# Side-chain swaps in a nanobody against ribosomal protein uL29

A lysine flanked by glutamates stands out on a helix of large ribosomal subunit protein uL29 from Candidatus Naiadarchaeales, the target of this nanobody. Every structure and statement about binding here comes from computation rather than experiment.

Target sequence: MAIIRKKELKAMPQSELGAKLKELRQELLSTRAKTASTKVADNPGKYKQIKKTIARIKTIASQRRYKIE

Starting nanobody: QVQLVESGGGSVQAGGSLRLSCAASGSTSSIGMYGWFRQAPGKEREGVAALRTRGGETYYANSVKGRFTVSLDNAKNTVYLQMNSLKPEDTALYYCAASLLSSSDPLRANSYWYWGQGTQVTVSA

Predicted complex (target, then binder):
């Protein structure tokens, strides 16, 4: 399973976290569309990893007292 | 979205060297990890080498340690696999792979979301 390391996210500046969040949200939408189209999950662990990583980014931003959307 | 194009494959005698290249395009600044995989006829695809883009940490399968080196040119968005001391057992179709997420298991194929078409490496005795 691909699990992004928490230390790696904590080392990212806020601008990089924002860019990563944007790309992860785009990838989440793409993964949902592909699964719906093929009726077969492309990579079931990928969807969960994306959601978990998004949550971690939001937590880190909150700990830094930054707004992140 | 990331596209990967491999090059540099070919035929070489045992003991020789080759350098594979993988040009990445698209959302390349968001790539967290690159990997190299290979598949010989009748065998499962196996992880060969990997590189984390943040910090540059590298990983190798035991069968290639000391012989293969993975590296990244960030300016060109190109990852390389330098293969030295090649053996007939290294004959395979070599694939470049990438993911937006860095993985704790970097030599597993399911850690990667984007794949190239592959480049053939043939090592004759």
């Amino acid at each position: 399973m691909a699990i992004i390391r928490k230390k790696e996210l904590k080392a990212m500046p806020q601008s990089e976290l924002g860019a990563k969040l944007k790309e992860l949200r785009q990838e989440l939408l793409s993964t949902r569309a592909k699964t719906a189209s093929t009726k077969v999950a492309d990579n079931p662990g990928k969807y969960k990893q994306i959601k978990k990583t998004i949550a971690r980014i939001k937590t880190i931003a909150s700990q830094r007292r930054y707004k992140i959307e | 979205q990331v596209q990967l194009v491999e090059s540099g494959g070919g035929s070489v005698q045992a003991g020789g060297s080759l350098r594979l290249s993988c040009a990445a395009s698209g959302s390349t600044s968001s790539i967290g990890m690159y990997g190299w995989f290979r598949q010989a006829p009748g065998k499962e695809r196996e992880g060969v080498a990997a590189l984390r883009t943040r910090g540059g940490e590298t990983y190798y399968a035991n069968s290639v340690k000391g012989r293969f080196t993975v590296s990244l040119d960030n300016a060109k968005n190109t990852v390389y696999l330098q293969m030295n001391s090649l053996k007939p057992e290294d004959t395979a179709l070599y694939y470049c792979a990438a993911s937006l997420l860095s993985s704790s298991d970097p030599l597993r194929a399911n850690s990667y979301w984007y794949w190239g078409q592959g480049t053939q490496v043939t090592v004759s005795a």

Numbering runs sequentially along each chain and follows no antibody scheme. Each step alters the working design, the best nanobody so far. Initially this is the starting sequence, which has no reliable placement on the target.

## Step 1: S27Y and S102G

Swapping S27Y in CDR1 and S102G in CDR3 leaves the ranking about level. Neither version docks convincingly, so no contacts can be compared, and the starting design stays.

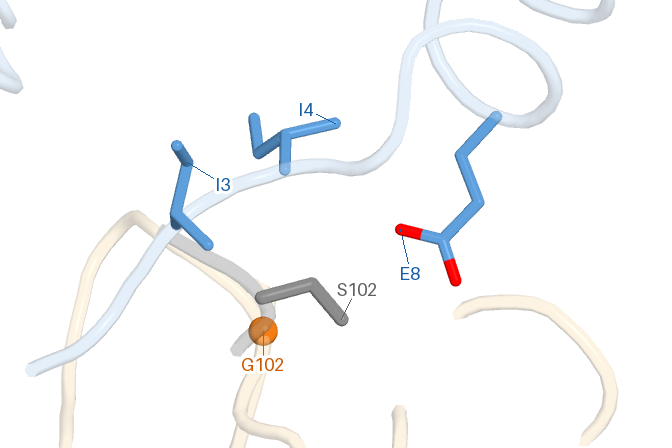
S102G near target I3, I4 and E8, with the old side chain gray, the new one orange and target residues blue. Dashes in these pictures mark polar contacts in a single prediction; the text goes by what most predictions agree on, which may be fewer bonds.

## Step 2: L100K and S102V

With L100K and S102V in CDR3, the nanobody ranks lower. Lysine adds charge at a hydrophobic position, but the placement is too uncertain to show whether that matters. Both swaps are dropped.

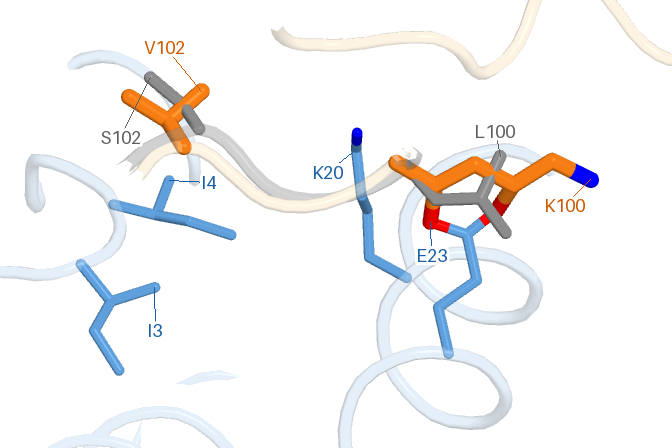
L100K and S102V near target I3, I4, K20 and E23, with the old binder overlaid on the new pose.

## Step 3: S103I and W113Q

The CDR3 pair S103I and W113Q is inferior by the score and is discarded. The loop gains an aliphatic group and loses an aromatic one, with no dependable geometry to explain the result.

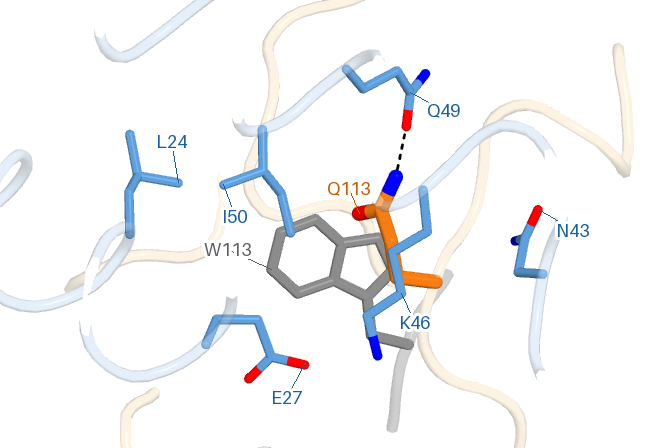
W113Q near target L24, E27, K46 and I50.

## Step 4: L100Y and Y114N

Together, L100Y and Y114N are predicted to diminish binding. In effect they relocate a tyrosine within CDR3, but the complex remains unresolved, and neither is kept.

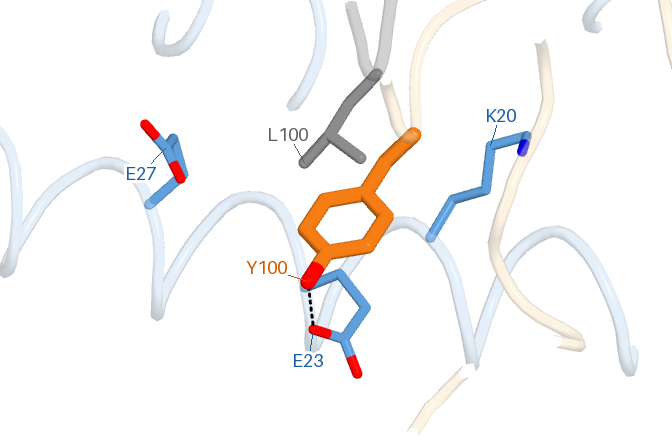
L100Y near target K20, E23 and E27.

## Step 5: L100A, S102F and S103Y

Combining L100A, S102F and S103Y gives a design that ranks lower. Trimming the leucine and adding neighboring aromatic rings yields no trustworthy contacts, so the starting sequence continues.

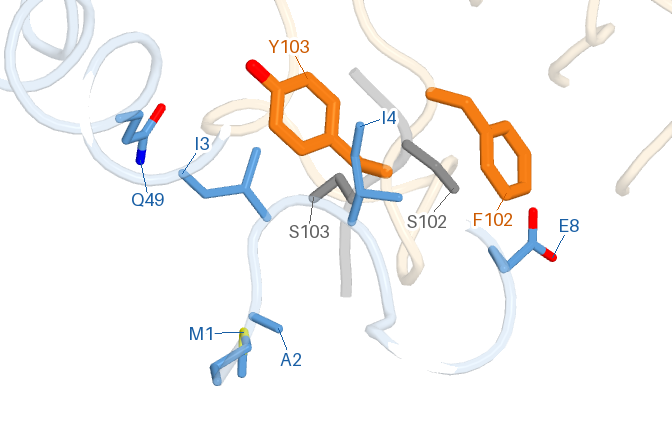
S102F and S103Y near target M1, A2, I3 and I4.

## Step 6: S29L and L100V

The swaps S29L and L100V rank higher and enter the working design. A credible pose now emerges. In CDR3, V100 rests against target K20, E23 and L24, and its backbone hydrogen-bonds to K20. In CDR1, L29 only grazes target S15, E16 and A19. Valine plausibly suits the nonpolar surface formed by leucine and the carbon stems of the charged residues, although neither swap is tested alone.

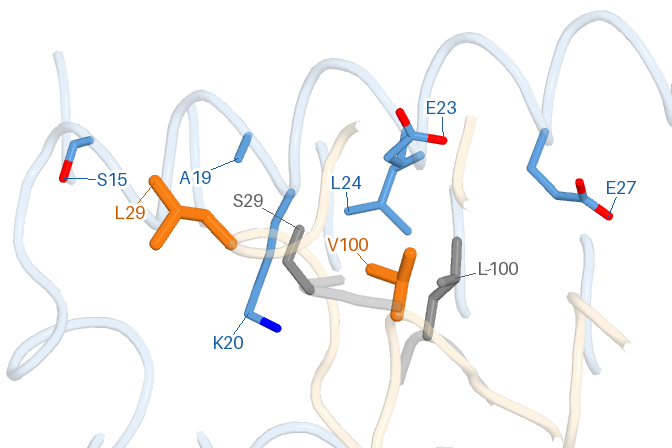
L100V and S29L near target S15, A19, K20, E23 and L24.

## Step 7: L101P and S104R

Introducing L101P and S104R into CDR3 is predicted to diminish binding sharply, and both are rejected. Beforehand, L101 nestles among target A2, I4, L24 and T53, while S104 shares a backbone hydrogen bond with target M1. Afterwards the placement is unreliable. Proline may remove packing and distort the loop, and arginine may be hard to accommodate.

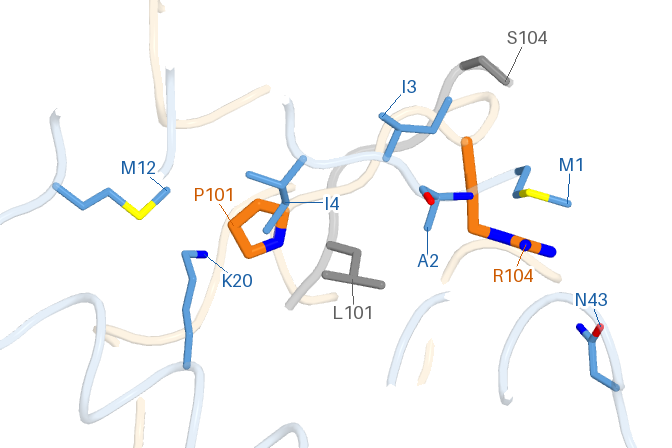
L101P and S104R overlaid on the earlier pose, near target M1, A2, I3 and I4.

## Step 8: S27N and L101N

The variant carrying S27N and L101N ranks far lower and is set aside. It has no credible pose to preserve the hydrogen bond from S27 to target E23 or the packing of L101. Asparagine is near leucine in size but polar, which probably suits that largely hydrophobic patch poorly. The CDR1 swap may also contribute.

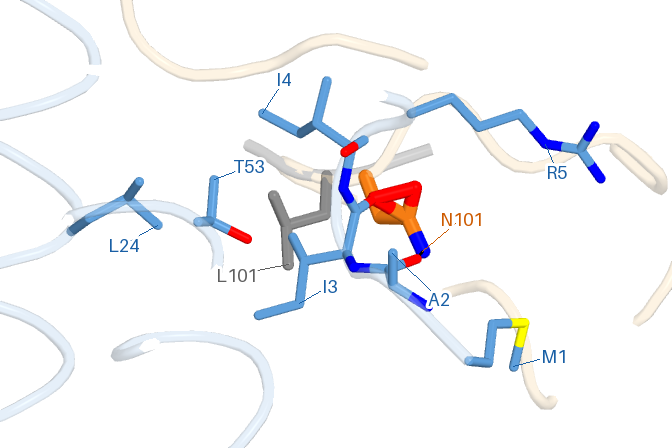
L101N near target A2, I4, L24 and T53.

## Step 9: L29S, V100L and S104D

Applying L29S, V100L and S104D produces a near tie, so the working design is unchanged. The pose shifts: S29 makes no lasting contact, and L100 keeps the backbone bond to target K20 but packs only against E23. D104 pairs its backbone with target I3 instead of M1 and leans on R5.

CDR2 gains contacts with target R5 and A11, including a salt bridge from binder E57 to R5, while binder Q1, S27 and S30 lose contacts along the helix. Since this variant is simply the starting sequence plus S104D, aspartate appears to offer another route to a comparable interface.

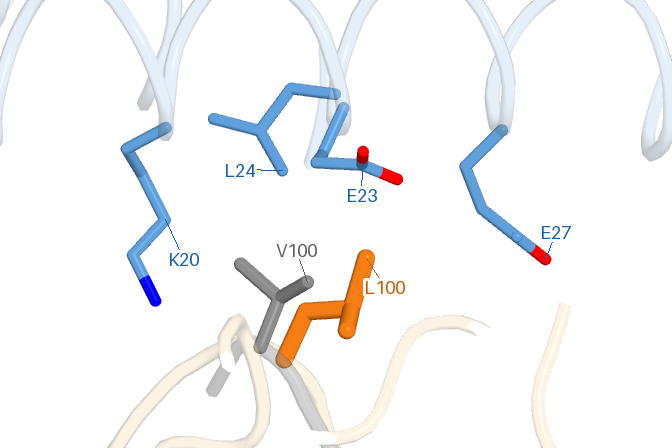
V100L near target K20, E23, L24 and E27.

## Step 10: L101E and S102L

By the score, L101E with S102L is greatly inferior, and neither is retained. L101 had occupied the hydrophobic patch and S102 had paired its backbone with target I3, whereas the variant cannot be placed with confidence. The cost of burying glutamate's charge is a likely cause, though the swaps are not separated.

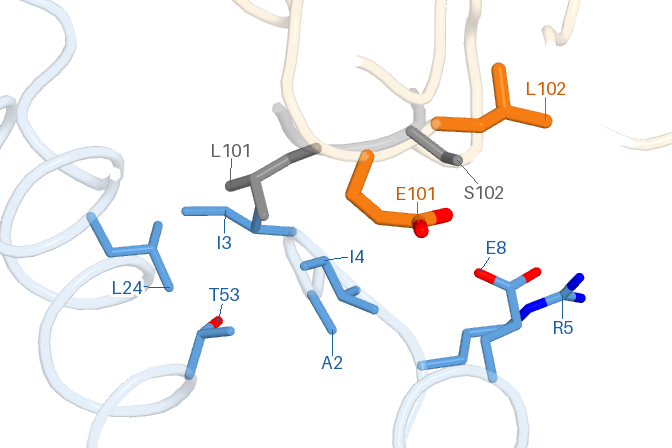
L101E and S102L near target A2, I3, I4, L24 and T53.

## Step 11: S30F and I31E

In CDR1, S30F and I31E rank much lower and are abandoned. Binder S30 had fitted against target A19, K20 and E23, with its backbone bonded to K20, while I31 merely brushed K20. The pose now becomes uncertain, perhaps because phenylalanine is too large to sit so near the helix.

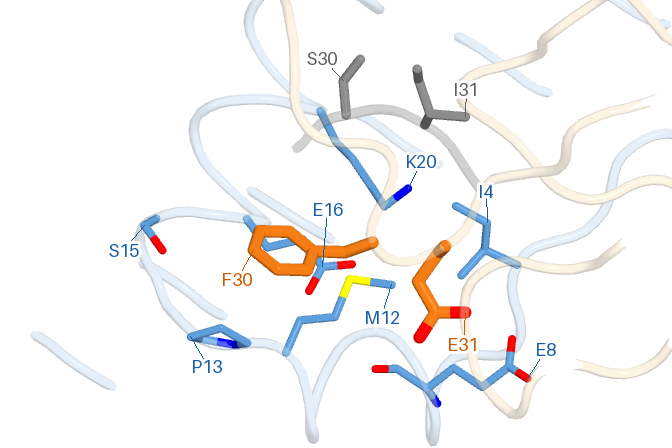
S30F and I31E overlaid on the earlier pose, near target M12, S15, E16 and K20.

## Step 12: S30Y and S104Y

Pairing S30Y with S104Y is predicted to diminish binding greatly, so both serines stay. Their respective contacts with the target helix and M1 give way to an ill-defined complex. Crowding by an aromatic ring at binder position 30 is again plausible, but not isolated.

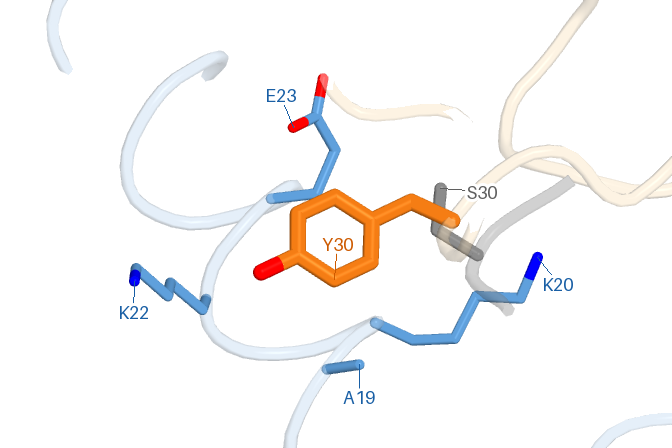
S30Y near target A19, K20, K22 and E23.

## Step 13: I31G and S104G

The glycine swaps I31G and S104G rank far lower and are not adopted. No dependable pose remains. The earlier contacts, a light touch on target K20 and a backbone bond to M1, hardly explain so large a drop. Added loop flexibility may be responsible.

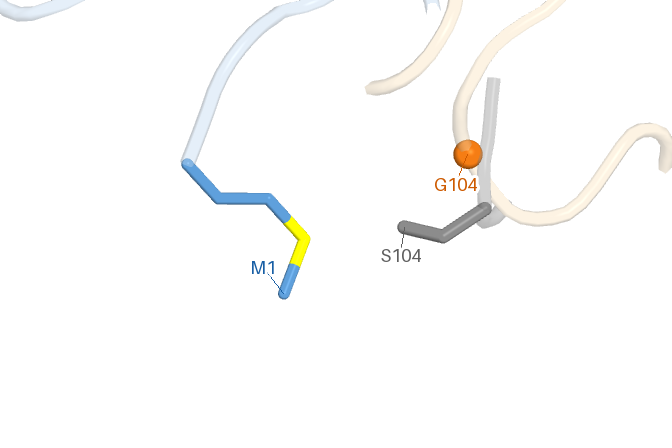
S104G near target M1.

## Step 14: S30A, G32S and T53R

As a set, S30A, G32S and T53R are superior by the score and are carried forward. A30 preserves serine's contacts with target A19, K20 and E23, so these need no hydroxyl. S32 hydrogen-bonds to target K20, which glycine scarcely reached. In CDR2, R53 forms a salt bridge with target E16, where threonine had no stable partner. Either new polar contact could account for the gain.

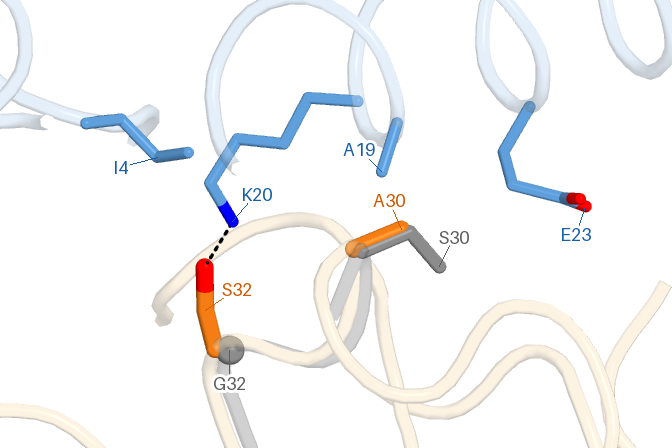
S30A and G32S near target A19, K20 and E23.

## Step 15: L29Y and A30S

A design with L29Y and A30S ranks lower, and the working design stands. L29 by now packs against target S15 and E16, whereas tyrosine only skims these and A19. Serine at binder position 30 makes the same contacts as alanine, which points tentatively to looser packing at position 29.

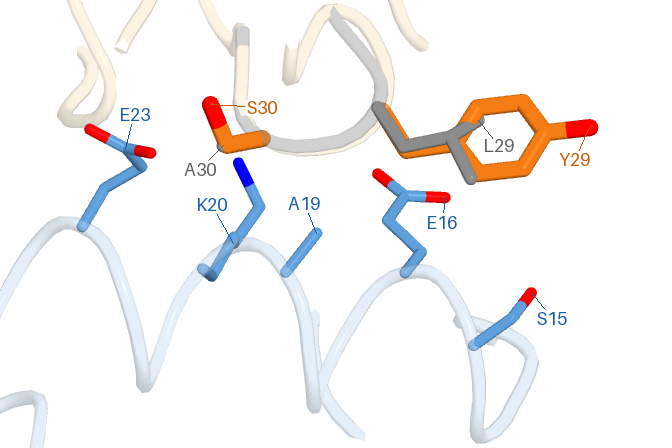
A30S and L29Y near target S15, E16, A19 and K20.

## Step 16: S102T and S111L

The CDR3 swaps S102T and S111L are predicted to boost binding, and both are kept. S102 at this stage only lightly touches target A2, I3 and I4, while threonine hydrogen-bonds to the I3 backbone through both its own backbone and its hydroxyl. L111 lies against target A2, where serine had no regular contact.

A better hold on the target's N-terminus seems to outweigh the costs: V100 loses its backbone bond to target K20, and binder R53 approaches that lysine's like charge.

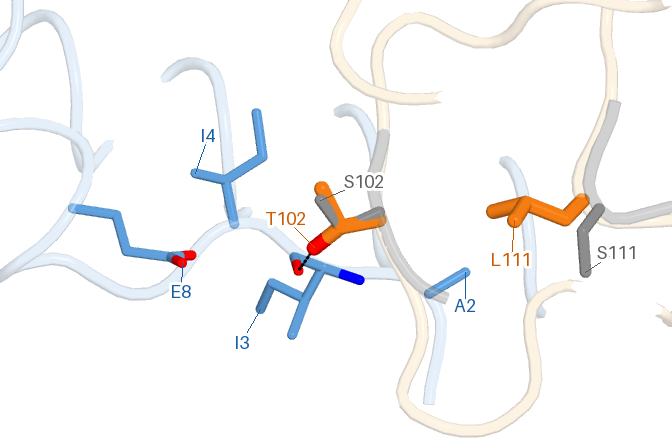
S102T and S111L near target A2, I3 and I4.

## Step 17: I31V and S99D

With I31V and S99D, the nanobody ranks higher and becomes the working design. V31, like isoleucine, makes only glancing contact with target K20. In CDR3, D99 replaces an unengaged serine and forms a salt bridge with target K46, though it also lies near the like-charged E27.

Elsewhere, L101 gains packing against target L24 and K46, and the backbone of N110 bonds to target N43, while W113 loses packing against target L24, K46 and I50. The salt bridge may drive the gain, but it cannot be separated from this rearrangement or from I31V.

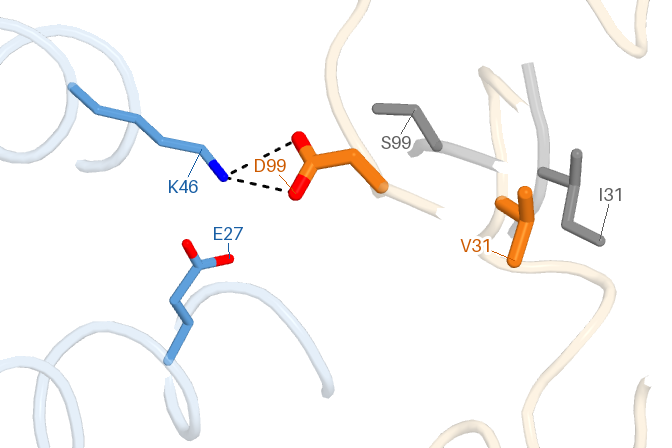
S99D and I31V, with target E27 and K46.

## The accumulated swaps

The best design comes from step 17 and carries S29L, S30A, I31V, G32S, T53R, S99D, L100V, S102T and S111L. It ranks far higher than the start, and its interface is predicted with moderate confidence.

Final nanobody: QVQLVESGGGSVQAGGSLRLSCAASGSTLAVSMYGWFRQAPGKEREGVAALRRRGGETYYANSVKGRFTVSLDNAKNTVYLQMNSLKPEDTALYYCAADVLTSSDPLRANLYWYWGQGTQVTVSA

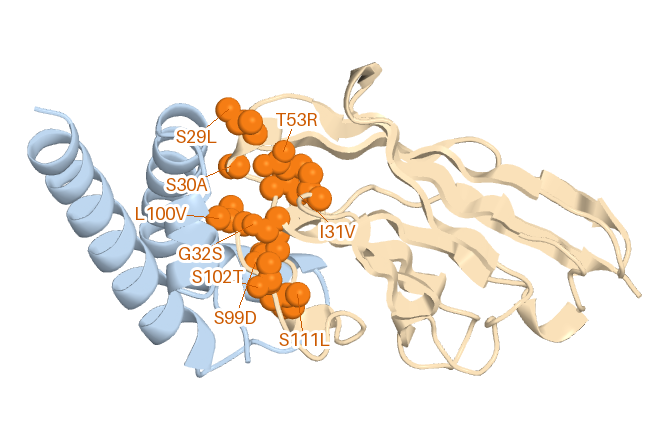
The final complex, with the target pale blue, the binder pale orange and side chains that differ from the start as orange spheres.

Because the swaps come in groups, preferences at single positions remain inferences. The predictions favor an aliphatic center in CDR3, with V100 against target K20 and L24, and L101 among target A2, I4, L24, K46 and T53. At the target's N-terminus, they favor small hydroxyl-bearing residues at binder positions 102 and 103 to bond with the backbone, and leucine at 111 to cover A2.

Along the helix, the preferred binder has a small residue at 30, leucine rather than tyrosine at 29, and hydroxyls that reach target K20 from S32 and target E23 from S27 and Y114. Complementary charges complete the modelled interface: binder R52 meets target E8, R53 and R54 meet E16, and D99 meets K46.

The predictions argue against aromatic bulk at binder position 30, against proline or polar and charged residues at 101, and against placing glycine at both 31 and 104.